# Side-chain replacements at a nanobody interface with YajD

One histidine in a helix of the target, the putative HNH nuclease YajD, met all three binding loops (CDR1, CDR2 and CDR3) of the starting nanobody. All structures and binding effects described here were computed, not measured.

Target sequence: MPWQPLRRCTEPGCNKRVKSGKCDEHKRNAQRQSDSRRGTRTERGYSNRWGEYRLLFLKTNPLCAHCHSAGVYKQATIVDHIIPIEGEGDVLFWPASNHQPLCAACHGRKTATTDPLTKQQRKAGMFREQEEAAQRRNDWVYEVAHE

Starting binder sequence: EVQLVESGGGLVQPGGSLRLSCAASGFSFSLRDYIHWVRRAPGKGEELVARILLSNGGTYYADSVKGRFTISADISKNTAYLQMNSLRVEDTAVYYCARNSYPNIPGPGSLDFEHWGQGTLVTVSS

Computed backbone of the complex, before any changes:
């Protein structure tokens, strides 16, 4: 997809407008604003965005993906990075294509048994296409936002 | 165009094997995808035969095929497979490939998937 709508809940430079689906305003932001935090809101808003995104994601994706693959319907409580990431600066941190809903048990199992191998595969370049696509999408979003 | 195209169906004797393929075109499979095989036998409703989640390879099989059928996928080839072994006459059906991803997960017992292929006929007969 060459074009993708700009997500308002996106950039650190965001002016408190975080938008996705319902404005939730995820409580988060909104209540916070009632707190009138000062000065550090840009950094704090950026660090809070994952928490707000996570809550919305789980509302719209309430079932554990791994349990569902096995025919079991269980509530998800974690937004998991399918390909393990190395912090918020990782190009694969924010793309929604790298997120899945998991329950705690499945997340623990994945972390213990699968993620170490996936990290090695990533170091070997097996996910280069996903990383490059994520980088291009970030670059495009920046350009559109500053036009 | 977004399409799922099944292939590999045909006539096979009881006890034989067949491998079905489901190729995606117009889009790429992703780690968020579930791929399903569903069959419809003459005079019967649809039965979910197998499912795979591409992010972890987790699978489900109907009891009627467990141990005989294996679903798999190769994301780099944009293709999913159903290996069918020890085929029986009652496996005769049109086999469909279907796909969905979260949040579009059908409720229990539902087969309301986002994308469906056209089907490929498998006939198991002496």
């Amino acid at each position: 997809m060459p074009w993708q709508p700009l997500r308002r809940c996106t950039e650190p430079g965001c002016n408190k407008r975080v938008k996705s689906g319902k404005c939730d305003e995820h409580k988060r932001n909104a209540q916070r604003q009632s707190d009138s935090r000062r000065g550090t809101r840009t950094e704090r808003g950026y660090s809070n965005r994952w928490g707000e995104y996570r809550l919305l994601f789980l509302k719209t994706n309430p079932l554990c993906a791994h349990c569902h693959s096995a025919g079991v319907y269980k509530q998800a409580t974690i937004v998991d990075h399918i390909i393990p990431i190395e912090g918020e600066g990782d190009v694969l941190f924010w793309p929604a294509s790298n997120h899945q809903p998991l329950c705690a048990a499945c997340h623990g199992r994945k972390t213990a048994t699968t993620d170490p191998l996936t990290k090695q595969q990533r170091k070997a370049g097996m996910f280069r296409e996903q990383e490059e696509a994520a980088q291009r999408r970030n670059d495009w979003v920046y350009e559109v936002a500053h036009e | 165009e977004v399409q799922l195209v099944e292939s590999g169906g045909g006539l096979v004797q009881p006890g034989g094997s067949l491998r079905l393929s489901c190729a995606a075109s117009g889009f790429s499979f992703s780690l968020r995808d579930y791929i399903h095989w569903v069959r419809r036998a003459p005079g019967k409703g649809e039965e979910l035969v197998a499912r795979i989640l591409l992010s972890n390879g987790g699978t489900y099989y109907a009891d009627s095929v467990k141990g005989r059928f294996t679903i798999s996928a190769d994301i780099s080839k944009n293709t999913a497979y159903l290996q069918m072994n020890s085929l029986r006459v009652e496996d005769t059906a049109v086999y469909y490939c279907a796909r969905n991803s979260y949040p579009n997960i059908p409720g229990p017992g539902s087969l309301d998937f986002e994308h469906w292929g056209q089907g490929t006929l498998v006939t198991v007969s002496s």

Residues were numbered sequentially along each chain, not by an antibody scheme. That histidine, target His68, lay against binder Tyr34 and Ile105, and its backbone formed a hydrogen bond with binder Arg51. Each variant carried one replacement in the binder and was compared with the reference, the best design up to that point.

## Loop contacts around the target helix

With isoleucine in place of Pro108, predicted affinity fell sharply. This CDR3 proline had rested against target Tyr73, and the variant could not be placed reliably on the target. Proline pairs well with aromatic rings and restricts the backbone, so either role may have been lost.

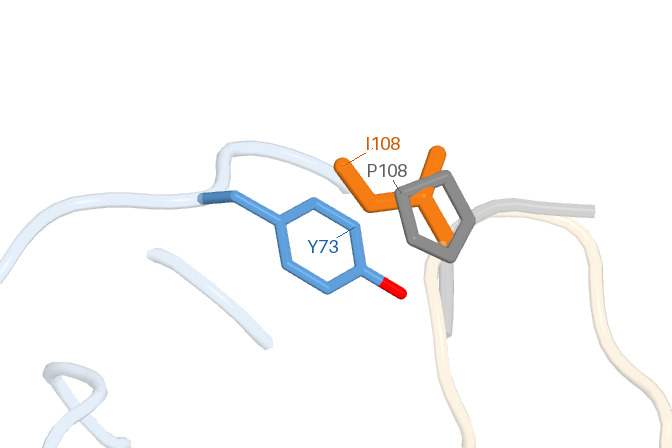
Isoleucine (orange) in place of Pro108 (gray), overlaid on the reference pose, with target Tyr73 in blue. Here and below, any dashes link polar atoms that lie close in one sampled model; the text follows the consensus of the predictions, so the two can differ.

The variant with glycine in place of Ser55 was predicted to perform on par with the reference and was not kept. This CDR2 position gave up a hydrogen bond to target Gln100 and only grazed target Ile82. The bond was probably worth little, as is common where water can substitute.

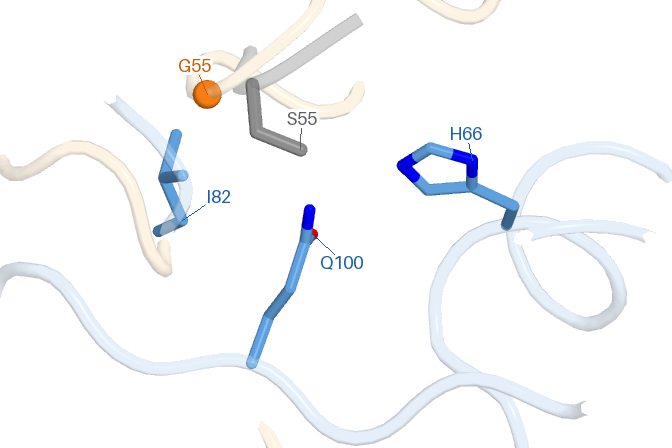
Glycine in place of Ser55, with target His66, Ile82 and Gln100.

Isoleucine in place of Leu31 rendered the binder far less potent in the prediction. The CDR1 leucine had nestled against Ile82 and Ile83 in a target loop, whereas the variant had no dependable pose. Both side chains are hydrophobic and equal in size, which suggested that the position of the branch mattered.

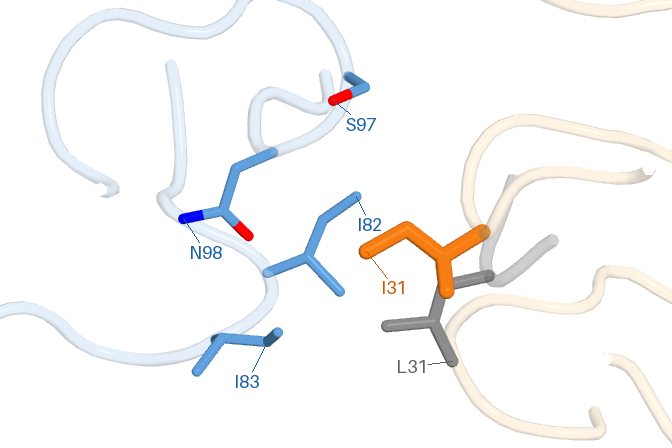
Isoleucine in place of Leu31, with target Ile82, Ile83, Ser97 and Asn98.

For alanine in place of Leu53, computed binding was much lower. The CDR2 leucine had covered Ala65, His66 and Ser69 on the target helix. The new contacts were uncertain, but a lone methyl group was unlikely to span that surface.

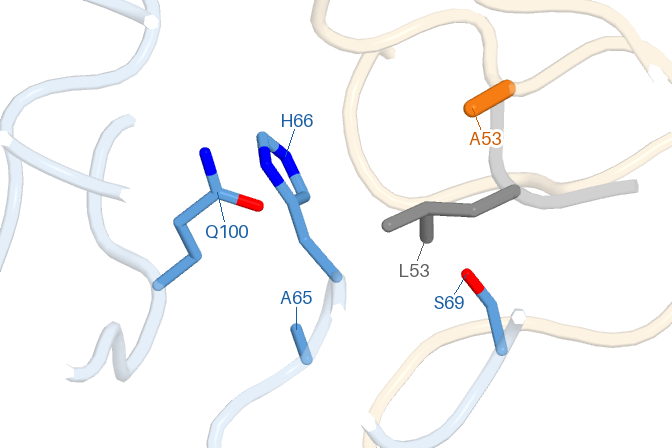
Alanine in place of Leu53, with target Ala65, His66, Ser69 and Gln100.

According to the structural model, tyrosine in place of Asn56 increased binding, and this variant became the reference. The CDR2 asparagine had touched and hydrogen-bonded to target His66, while the tyrosine reached target Phe127 instead. Binder Arg51 also gained packing against target Ser69, as did binder Pro103 against target Thr60. The broad ring and these adjustments plausibly outweighed the lost bond.

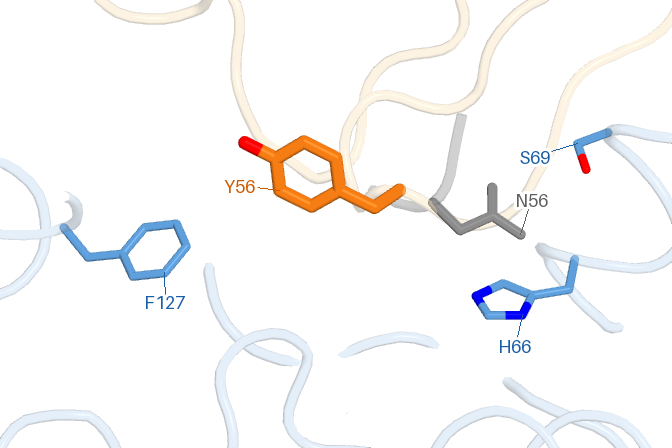
Tyrosine in place of Asn56, with target His66, Ser69 and Phe127.

With valine in place of Leu53, expected affinity dropped steeply. Leucine had contacted target Ala65 and His66 in the reference, and no trustworthy arrangement emerged for valine. Together with the alanine result, this suggested that the position needed leucine's reach as well as its nonpolar character.

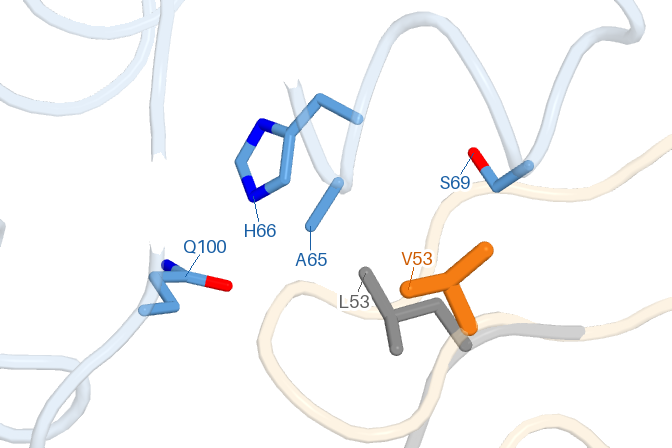
Valine in place of Leu53, overlaid on the reference pose, with target Ala65, His66, Ser69 and Gln100.

## CDR3 and the target strands

The variant with tryptophan in place of Tyr102 was predicted to perform far better and became the reference, retaining Tyr56. The tryptophan kept the contacts with target Ala65, Gln100 and Pro101 and added Asn61, although a hydrogen bond to the backbone of target His99 disappeared. Its larger ring system probably covered this patch more fully. Among other shifts, binder Tyr56 moved from target Phe127 to His66, so the Phe127 contact appeared dispensable.

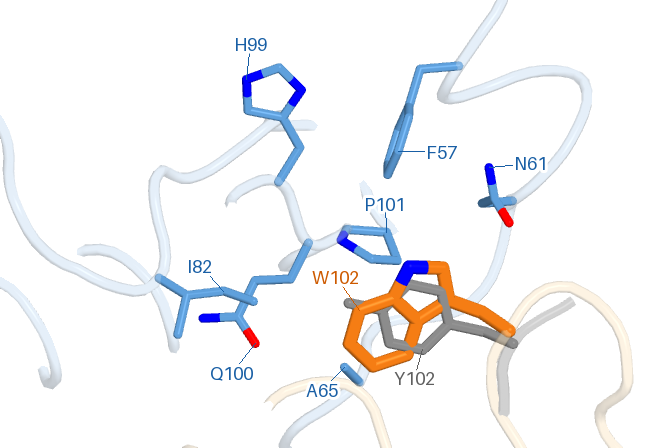
Tryptophan in place of Tyr102, with target Phe57, Asn61, Ala65, His99, Gln100 and Pro101.

Isoleucine in place of Pro108, now alongside Tyr56 and Trp102, again left the modelled binder much less potent. No credible pose replaced the one in which proline met target Tyr73. The gains elsewhere apparently could not compensate for losing this residue.

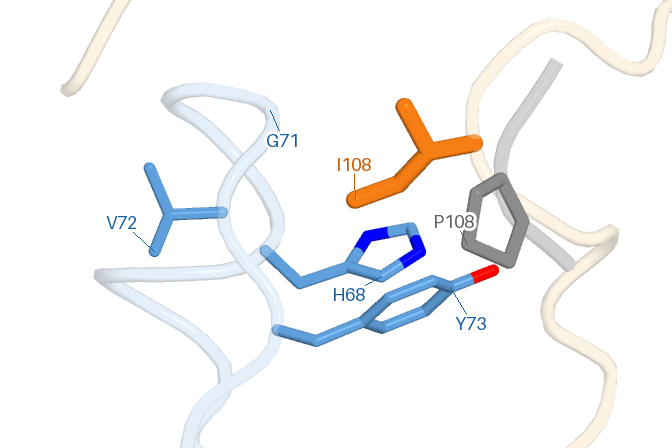
Isoleucine in place of Pro108, with target His68, Gly71, Val72 and Tyr73.

For asparagine in place of Pro103, predicted binding held steady, and the reference was unchanged. Proline had leaned on target Thr60, whereas asparagine only brushed Thr60 and Asn61. Contacts elsewhere were both gained and lost. Unlike Pro108, this proline seemed to contribute little that was essential.

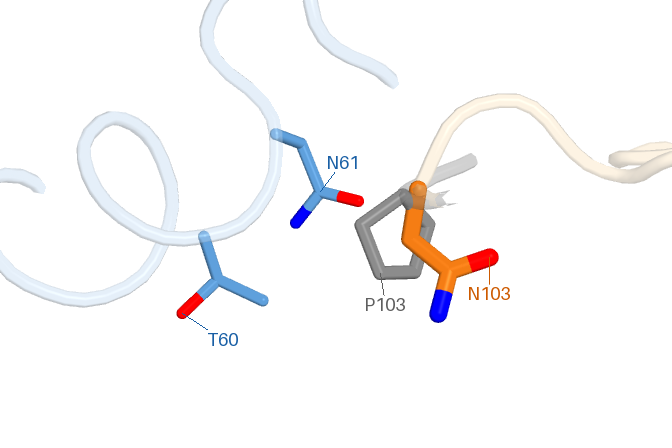
Asparagine in place of Pro103, with target Thr60 and Asn61.

## CDR2 beside target His66 and Ser69

In the model, lysine in place of Thr59 greatly decreased binding. Threonine had lain at the margin of target Ser69 and Ala70, and lysine only skimmed Ser69. Other CDR2 residues gained contacts, while CDR3 lost those with target Thr60 and Leu63. The binder may have shifted, but the local contacts did not explain so large a loss.

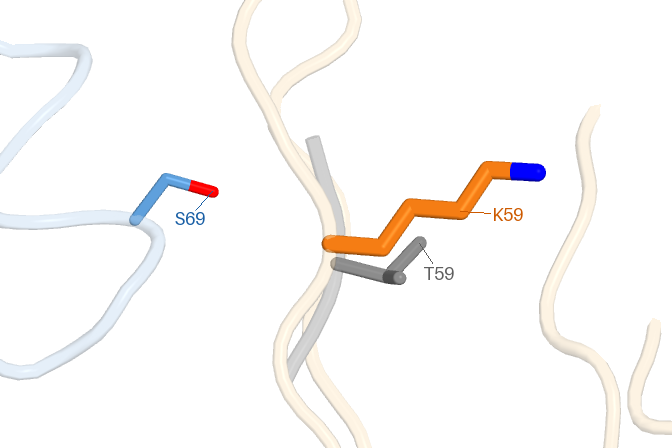
Lysine in place of Thr59, with target Ser69.

With arginine in place of Thr59, computed affinity was also sharply down. The binding geometry was unresolved, leaving nothing to compare with threonine's marginal contacts. Both long, positively charged side chains had thus fared badly, although this did not establish length or charge as the cause.

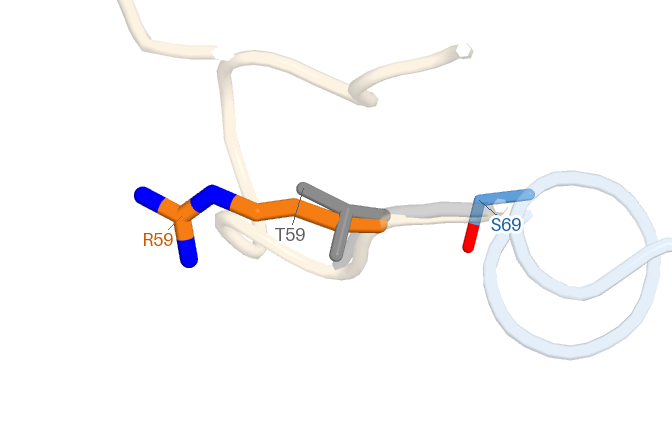
Arginine in place of Thr59, with target Ser69.

The variant with glutamine in place of Tyr56 was predicted to perform far worse than the reference. The ring had lain against target His66, and the variant could not be positioned with confidence. A flexible amide was presumably a poor substitute for a flat aromatic face.

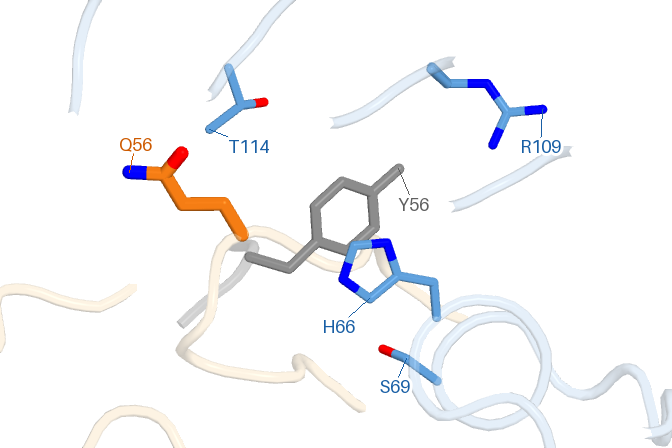
Glutamine in place of Tyr56, with target His66, Ser69, Arg109 and Thr114.

## The nonpolar side chains of CDR3

Phenylalanine in place of Trp102 made the binder less potent in the prediction. It still met target Ala65, Gln100 and Pro101 but no longer reached Asn61, and binder Tyr56 lost its contact with target His66. Both single-ring residues had now trailed tryptophan, consistent with ring area being the useful property.

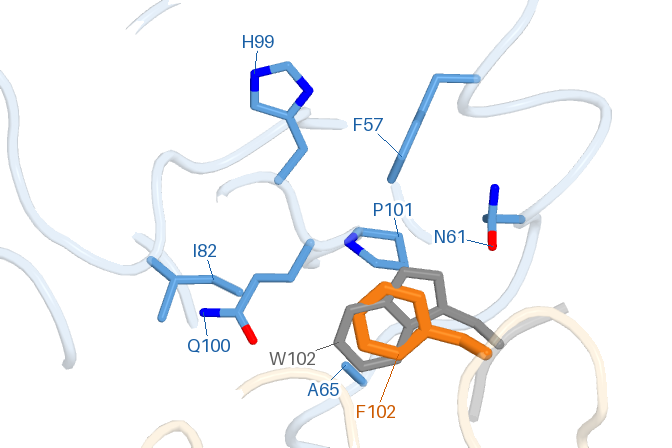
Phenylalanine in place of Trp102, with target Phe57, Asn61, Ala65, His99, Gln100 and Pro101.

For alanine in place of Ile105, modelled binding was far lower. Isoleucine had fitted against target Leu63 and His68. The variant's placement was doubtful, but shortening the side chain probably removed most of that packing.

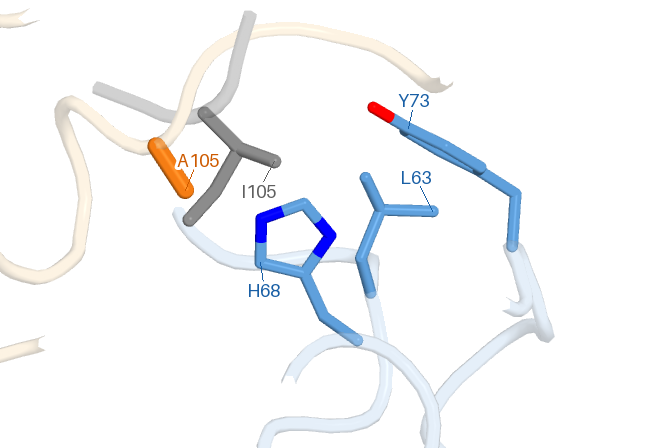
Alanine in place of Ile105, overlaid on the reference pose, with target Leu63, His68 and Tyr73.

According to the model, valine in place of Ile105 also greatly decreased binding, again without a reliable pose. Valine keeps isoleucine's branching and is only one carbon smaller, so the surface formed by target Leu63 and His68 appeared to require the full length.

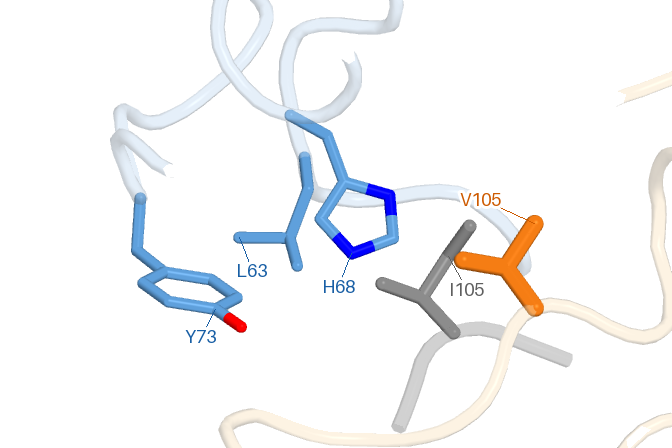
Valine in place of Ile105, with target Leu63, His68 and Tyr73.

## The CDR1 and CDR2 surfaces

With leucine in place of Tyr56, predicted affinity fell a long way. The ring that had met target His66 was gone, and the new contacts could not be assigned. Since neither leucine nor glutamine substituted for tyrosine, its size or aromatic shape seemed more important than hydrophobicity or polarity alone.

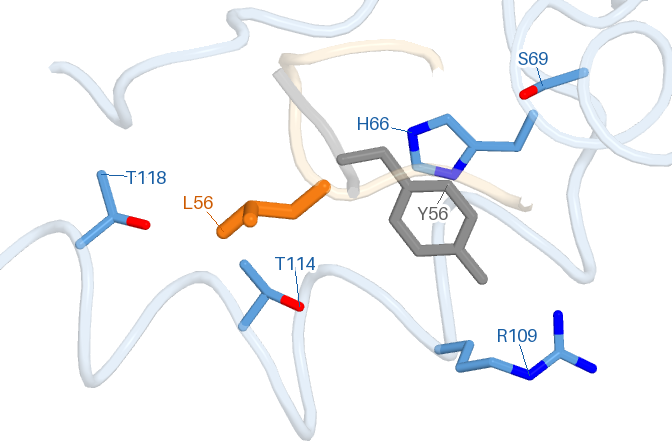
Leucine in place of Tyr56, with target His66, Ser69, Arg109, Thr114 and Thr118.

The variant with aspartate in place of Leu31 was computed to perform far worse than the reference. Aspartate still touched target Ile82 but lost Ile83, and binder Arg32 parted from target Ser97. A charge beside nonpolar side chains was probably costly, while the earlier isoleucine result pointed to an additional need for leucine's shape.

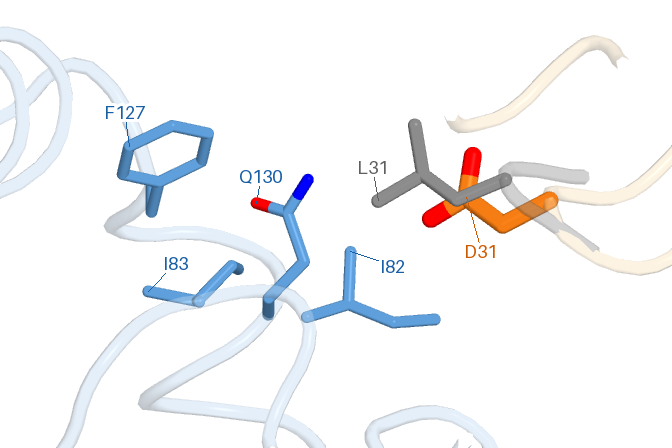
Aspartate in place of Leu31, with target Ile82, Ile83, Phe127 and Gln130.

Valine in place of Thr59 rendered the binder much less potent in the model. Like threonine, it scarcely met target Ser69, yet contacts shifted elsewhere: binder Trp102, for example, exchanged target Ala65 for Phe57. Valine is uncharged and close to threonine in size, so length and charge could not explain all the losses here. Threonine's hydroxyl may have supported the conformation of CDR2, although the contacts did not show this.

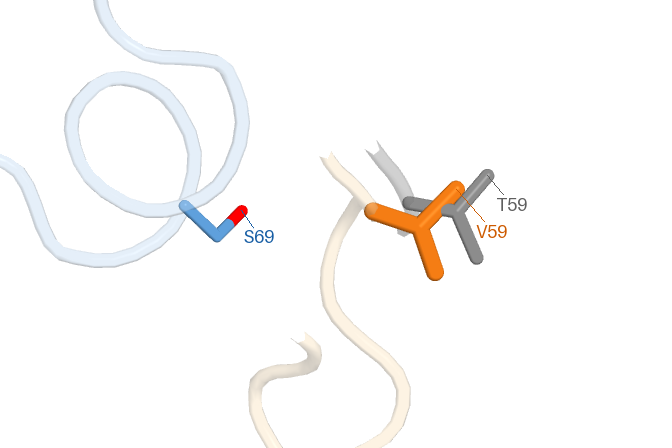
Valine in place of Thr59, with target Ser69.

## The complete interface

The best design carried tyrosine in place of Asn56 and tryptophan in place of Tyr102. It was predicted to bind far better than the starting design, and its interface was modelled with confidence.

Final binder sequence: EVQLVESGGGLVQPGGSLRLSCAASGFSFSLRDYIHWVRRAPGKGEELVARILLSYGGTYYADSVKGRFTISADISKNTAYLQMNSLRVEDTAVYYCARNSWPNIPGPGSLDFEHWGQGTLVTVSS

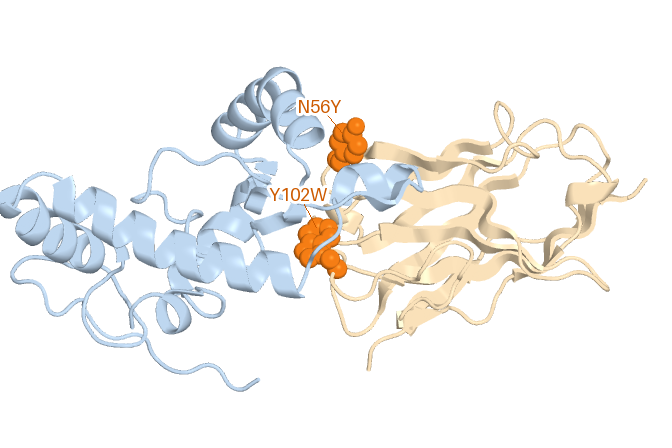
The final complex, with the target in pale blue, the binder in pale orange, and the replaced side chains Tyr56 and Trp102 as orange spheres.

The predictions favored large aromatic side chains at two binder positions: tryptophan at 102, across target Asn61, Ala65, Gln100 and Pro101, and tyrosine at 56, against target His66. They also favored closely fitted nonpolar residues, with Leu31 on target Ile82 and Ile83, Leu53 on target Ala65 and His66, Ile105 on target Leu63 and His68, and Pro108 on target Tyr73. Binder Tyr34 and Arg51 formed hydrogen bonds to the backbone of the target helix but were never varied.

Binder positions 55 and 103 each tolerated the one replacement tried, whereas Thr59 was best retained despite its slight contact. The predictions argued against shortening or reshaping the fitted nonpolar side chains, reducing the aromatic rings, or placing aspartate beside the target's isoleucine pair. Even conservative replacements, such as isoleucine for leucine or valine for isoleucine, carried large predicted costs on this surface.